User: The target is a response regulatory domain-containing protein from Hyphomicrobiales.

Target sequence: MNIQSILVVDDDENDQFICEYTIRKYDPSIRILKAFDGSEALDILHRETPDAIILDINMPVMNGFEFLDRYAEEFEVHAPVVAMLTSSHLGKDRERAMQYSFVKSYFEKPLQADHLRIMAELLDE

Starting binder: MTRMEKIEFRMNNVSDKELLALTKKYSKELMEEIIRDTPDMFGGDKMAELYAKFFRIILEKKKAQ

Computed backbone of the complex, before any changes:
Amino acid sequence: MNIQSILVVDDDENDQFICEYTIRKYDPSIRILKAFDGSEALDILHRETPDAIILDINMPVMNGFEFLDRYAEEFEVHAPVVAMLTSSHLGKDRERAMQYSFVKSYFEKPLQADHLRIMAELLDE
Amino acid sequence: MTRMEKIEFRMNNVSDKELLALTKKYSKELMEEIIRDTPDMFGGDKMAELYAKFFRIILEKKKAQ
């Protein structure tokens, strides 16, 4: 099953561009939505639901966990695949992220084609 | 200040500390691939051109060390 749209949530301009580059290289037909903090991400999600969300934890204003809490509490329908993409491998962060039912995977930066392949497989489930 | 102006300022003012952090975070091979492929994949996108230019400056500064 093909991913048709991905929302990338990350405050870092370089990480956002690397994600965009990697997604386009993987499948140029995927529509890419961008949010540079958790609040902007929530605004987008109120208008549409992507097939997948790629979410960084460490963001100013509203970090990734604050976003996950709000997304869980305020939305009845969630993207079928939310993948964490982070620079850190703290076991507590992985355990916490995976407690949200819509969080399906936890990846280390930078985004790679294998990560997208895994997300596409999860979307089929 | 616009996003483009902010990125241009960063490019001209990269500290040694920032250089180390970026080169630790992004492999040389990844940055080289992006620099090479961006014109074909993102042709005409000024933001993409700036990001690729930023990575080029990072690699050039690292090489000079």

Expert: All the structures and outcomes here are computed, with each effect judged at a predicted interface rather than measured.

User: What does E33V, in the binder's third helix, do?

Expert: This candidate is predicted to bind much more weakly. In the parent, the best design so far, Glu33 hydrogen-bonds to and rests against the target's Tyr21 and forms a salt bridge with the target's Lys25. Valine can make neither polar link, and the prediction finds no reliable placement for the binder, so the cause stays uncertain.

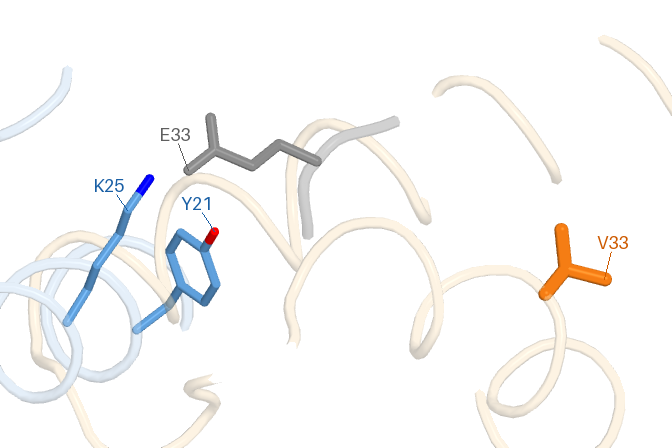
E33V is laid onto the parent's pose beside target Tyr21 and Lys25, with the old side chain gray, the new one orange and target residues blue. These views use one predicted model apiece and draw its polar contacts as dashes; the description keeps to bonds found in a majority of the models.

User: And K25H, in the second helix?

Expert: That swap is predicted to diminish binding. The binder's own Lys25 forms salt bridges with the target's Asp12 and Asp15, although it lies near the target's positive Lys109. Histidine, shorter and mostly uncharged, only rests against target Ser87. The lost charge pairing probably outweighs any relief from repulsion.

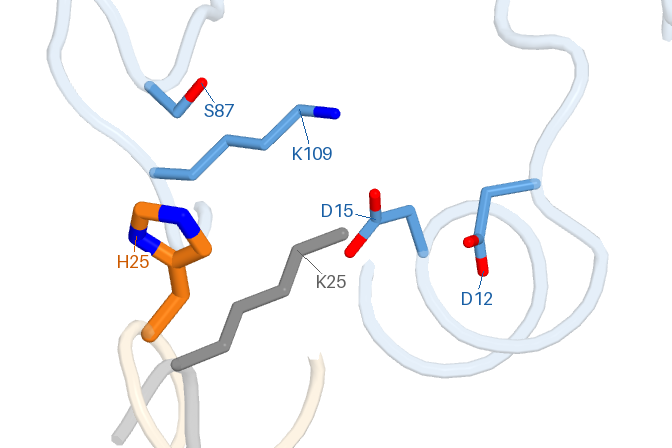
K25H is shown with target Asp12, Asp15, Ser87 and Lys109.

User: How does I34Y, in the third helix, fare?

Expert: It is predicted to be very harmful. Ile34 lies against the target's Phe17 and Tyr21, whereas tyrosine keeps only Tyr21. The binder's Phe42 and Ala48 also lose touch with Phe17, suggesting that the larger ring disrupts the hydrophobic cluster around it.

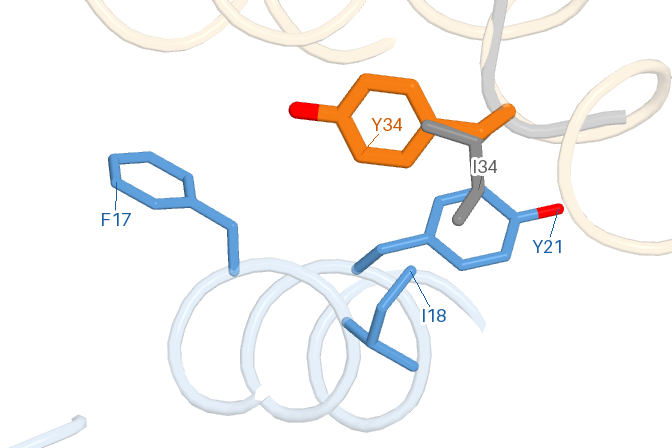
I34Y is shown with target Phe17, Ile18 and Tyr21.

User: What about L30W, a turn earlier?

Expert: Much weaker binding is predicted. Tryptophan touches the same target residues as leucine, Ile18 and Pro110, but contacts shift elsewhere. Among the losses, binder Tyr26 leaves target Asn14, and binder Met41 gives up its backbone hydrogen bond to target Arg24. The extra bulk may unsettle the fit.

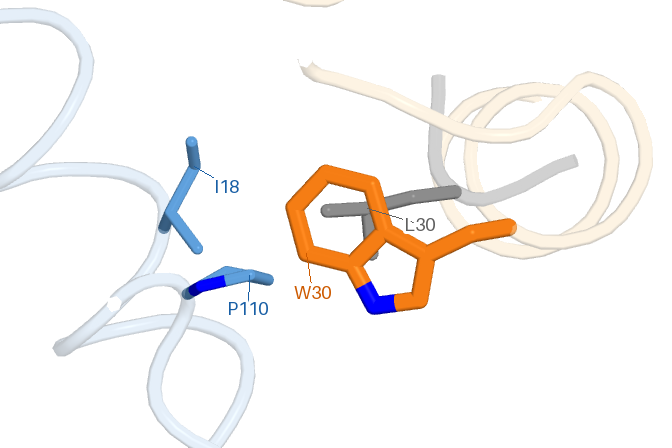
L30W is shown with target Ile18 and Pro110.

User: What happens with K25G?

Expert: The candidate is predicted to bind more weakly. With no side chain, glycine forfeits the salt bridges to target Asp12 and Asp15 and merely grazes Pro110. As with histidine, the missing positive charge is the likely cause, and glycine may also loosen the helix.

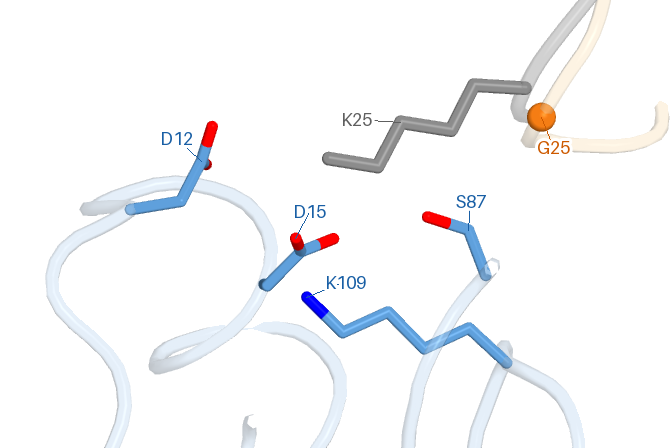
K25G is shown with target Asp12, Asp15, Ser87 and Lys109.

User: And Y51H, in the fourth helix?

Expert: This swap is predicted to boost binding, so the candidate becomes the parent. Tyr51 sits against the target's Glu13 and Phe17 and hydrogen-bonds to Glu13. Histidine keeps both packing contacts without that bond. Binder Ile7 now reaches Glu13, while binder Glu33 loses its contacts with target Tyr21. The smaller ring may sit more comfortably, though the contacts do not clearly explain the gain.

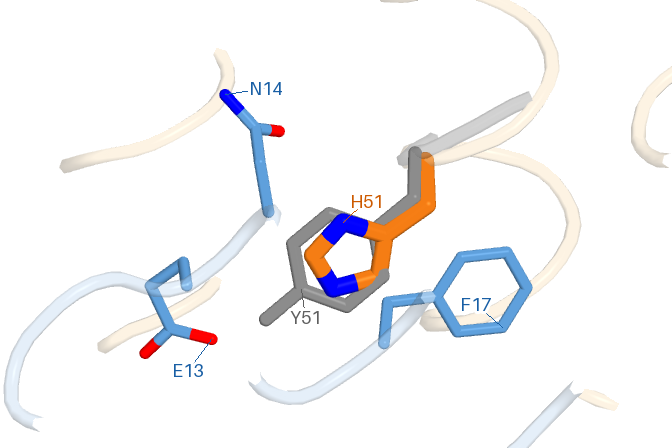
Y51H is shown with target Glu13, Asn14 and Phe17.

User: What does I57L do in that same helix?

Expert: Tighter binding is predicted, and the new parent carries both Y51H and I57L. Neither isoleucine nor leucine touches the target consistently, and elsewhere binder Arg3 and Tyr26 actually lose packing against target Glu13 and Asp15, respectively. Contacts therefore do not account for the result. Leucine generally favors helices more than isoleucine does, so it might steady the binder itself.

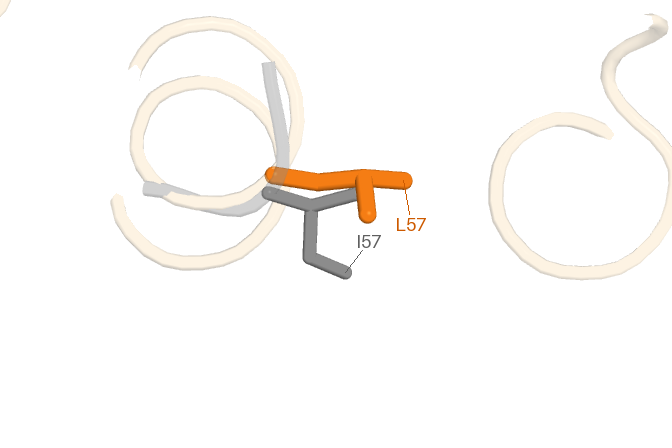
I57L is shown with no target residue near enough to draw.

User: How about F55K, also in the fourth helix?

Expert: It is predicted to diminish binding sharply. The parent's Phe55 lies across the target's Asn14, Phe17 and Ile18. Lysine would bring a charge to this largely hydrophobic patch, a plausible problem, but the candidate has no dependable predicted arrangement from which to read new contacts.

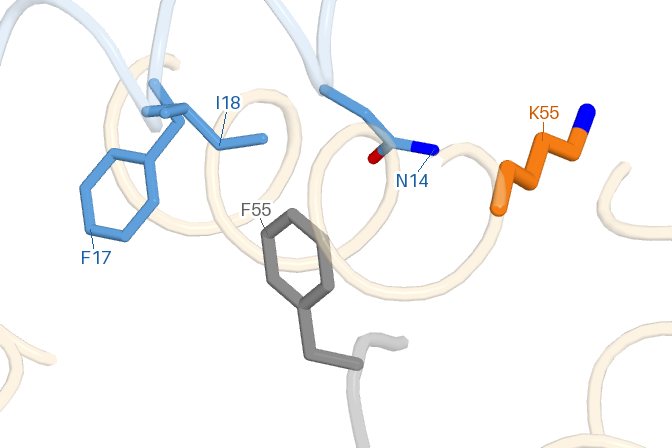
F55K is laid onto the parent's pose beside target Asn14, Phe17 and Ile18.

User: What comes of F42L, in the third helix?

Expert: The swap is predicted to be harmful. Phe42 spans the target's Phe17, Glu20, Tyr21 and Arg24, while leucine reaches only Phe17 and Arg24. Binder Asp45 also ends up near the like-charged Glu20. Hydrophobic character alone seems insufficient without the breadth of the ring.

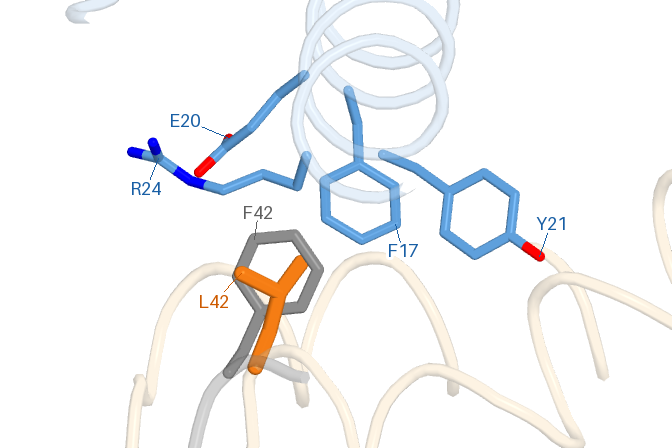
F42L is shown with target Phe17, Glu20, Tyr21 and Arg24.

User: And F54M, in the fourth helix?

Expert: It is predicted to be harmless, though no improvement, so the parent stays. Phe54 rests on the target's Asn14, which methionine only brushes. That contact appears to contribute little.

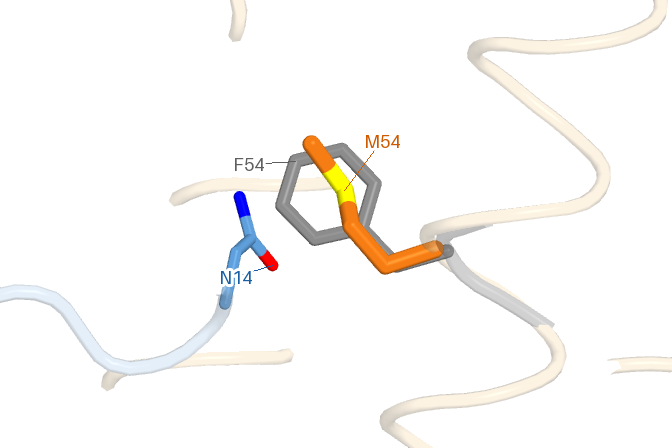
F54M is shown with target Asn14.

User: What does K25G do in the current parent?

Expert: Here it is predicted to bind far more weakly. The salt bridges to target Asp12 and Asp15 disappear again, leaving a faint touch on Pro110. Binder Arg10 picks up a salt bridge to Asp12, but that evidently does not replace a lysine that engages both aspartates.

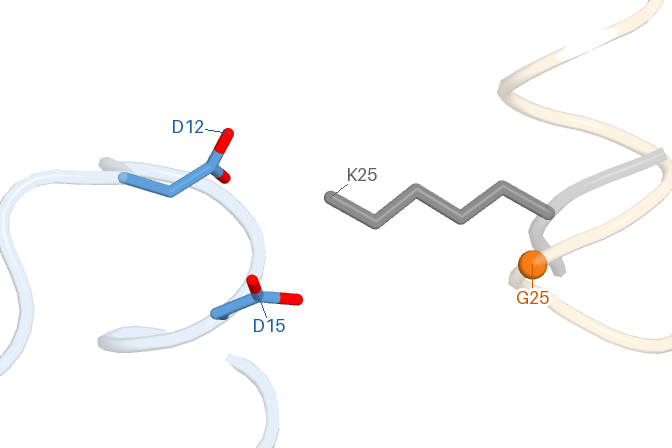
K25G is shown with target Asp12 and Asp15.

User: How does D37E, in the third helix, turn out?

Expert: Predicted binding is essentially unchanged, and the swap is not kept. Asp37 both touches and hydrogen-bonds to the target's Tyr21. The longer glutamate keeps the packing without the bond, so that bond looks dispensable.

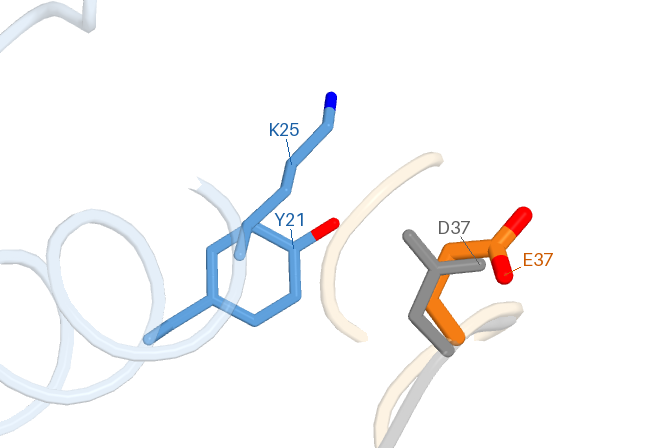
D37E is shown with target Tyr21 and Lys25.

User: What about K46E, in the fourth helix?

Expert: It is predicted to be neutral, and the parent stands. Neither side chain makes lasting contact with the target, which probably explains why reversing the charge matters so little.

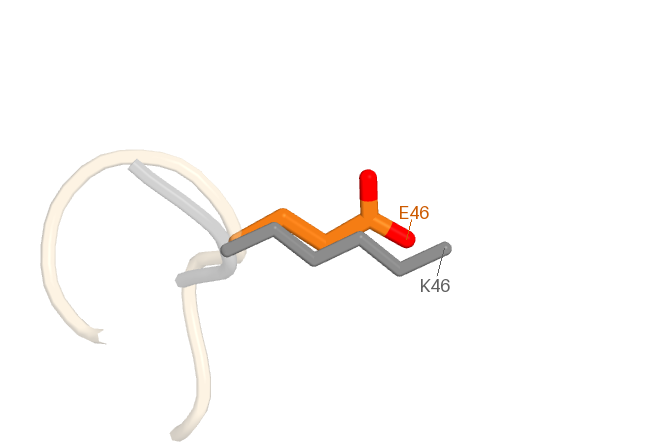
K46E is shown with no target residue near enough to draw.

User: And I7M, in the first helix?

Expert: This candidate is predicted to bind about as well as the parent and does not replace it. Ile7 leans on the target's Glu13, whereas methionine only skims Glu13 and Asn14. Binder His51 gains a hydrogen bond to Glu13, which may offset the looser packing.

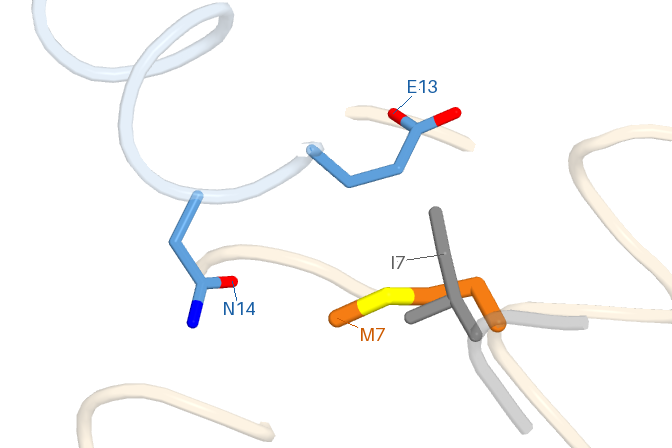
I7M is shown with target Glu13 and Asn14.

User: What does F55V do?

Expert: A large loss of binding is predicted. Valine is hydrophobic but probably too short to cover target Asn14, Phe17 and Ile18 as phenylalanine does. Again the binder cannot be placed with confidence, and since valine is uncharged, charge alone cannot explain this position's sensitivity.

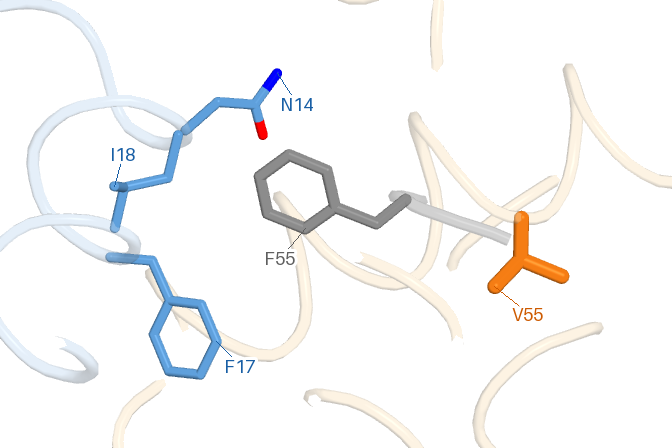
F55V is laid onto the parent's pose beside target Asn14, Phe17 and Ile18.

User: How about A48G, in the fourth helix?

Expert: The swap is predicted to diminish binding. Ala48 sets its methyl group against the target's Phe17, and glycine hardly reaches that ring. Losing this small hydrophobic contact, perhaps along with some helix stability, could account for the drop.

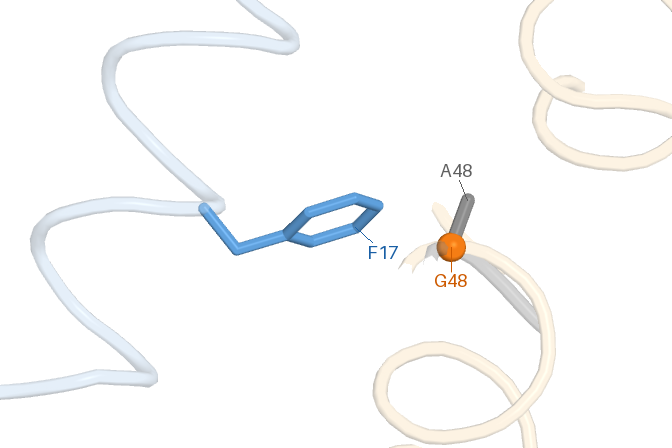
A48G is shown with target Phe17.

User: What happens with F42R?

Expert: It is predicted to be strongly harmful. Arginine gains a salt bridge to the target's Glu20, but it sits near the target's positive Arg24 and gives up phenylalanine's packing on Phe17, Glu20, Tyr21 and Arg24. Together with the leucine result, this suggests that broad packing is worth more here than a charge pair.

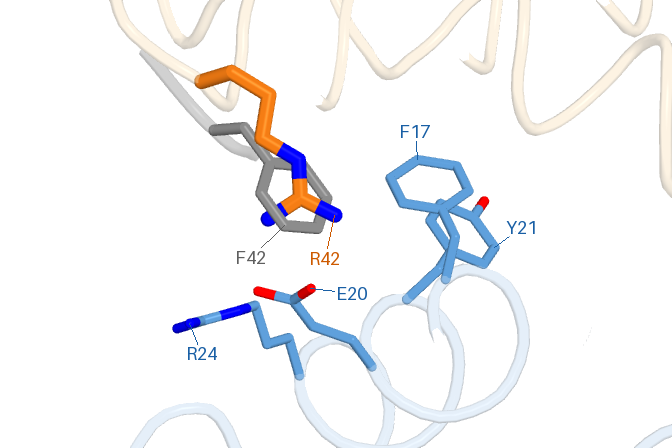
F42R is shown with target Phe17, Glu20, Tyr21 and Arg24.

User: And F54N?

Expert: Little change in binding is predicted, so the parent remains. Asparagine loses phenylalanine's contact with target Asn14. Elsewhere, binder Arg3 moves its salt bridge from target Glu13 to Glu40, and binder Arg10 pairs with Glu13 instead. As with methionine, the ring at 54 seems unnecessary.

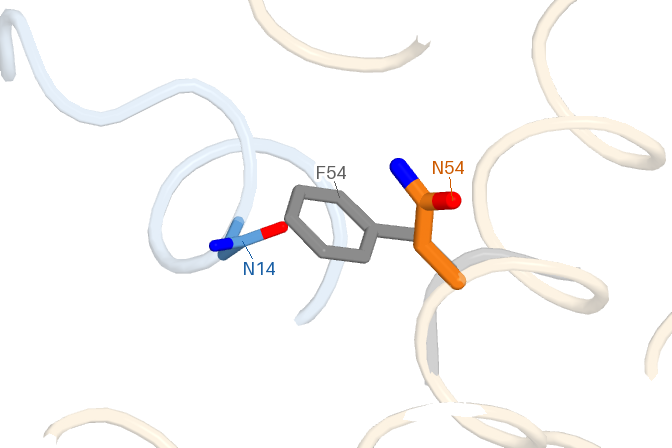
F54N is shown with target Asn14.

User: How does F55H fare?

Expert: Binding is predicted to be much weaker, with no trustworthy placement on the target. Histidine is aromatic, but smaller and more polar than the phenylalanine that covers target Asn14, Phe17 and Ile18. Alongside lysine and valine, it suggests that this site needs both size and hydrophobicity.

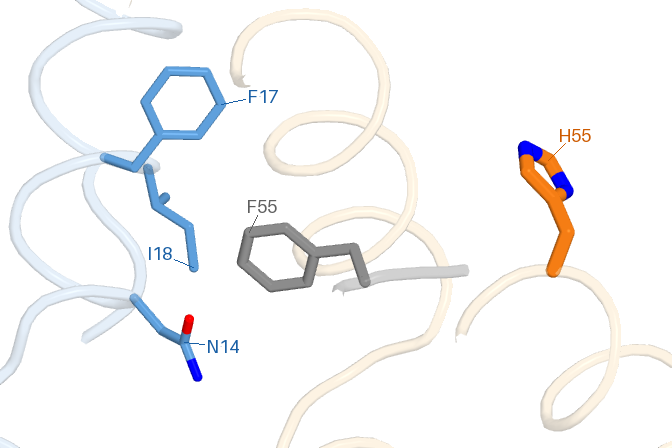
F55H is laid onto the parent's pose beside target Asn14, Phe17 and Ile18.

User: Which design is best overall?

Expert: The one carrying Y51H and I57L. It is predicted to bind much more tightly than the starting binder, and its interface is modelled with confidence.

Final binder: MTRMEKIEFRMNNVSDKELLALTKKYSKELMEEIIRDTPDMFGGDKMAELHAKFFRLILEKKKAQ

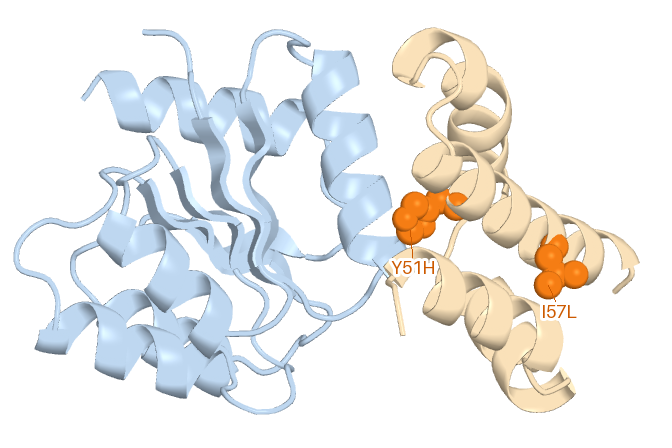
The whole final complex is shown with the target pale blue, the binder pale orange and the side chains that differ from the start as orange spheres.

User: So what does this target want from a binder?

Expert: The predictions favor close hydrophobic packing on the target helix bearing Phe17, Ile18 and Tyr21. On the binder, that means broad nonpolar rings at Phe42 and Phe55, medium aliphatic side chains at Leu30 and Ile34, and the small methyl group of Ala48.

Around that core, they favor a positive binder Lys25 facing target Asp12 and Asp15, and glutamate over valine at binder position 33, opposite target Lys25. Histidine is preferred to tyrosine at 51, and leucine to isoleucine at 57, for less certain reasons. Binder positions 7, 37, 46 and 54 tolerate the swaps tried.

The changes to avoid, by these predictions, are bulky rings at 30 or 34, smaller or charged residues at 42 or 55, glycine at 48, and removing the charge at 25 or 33.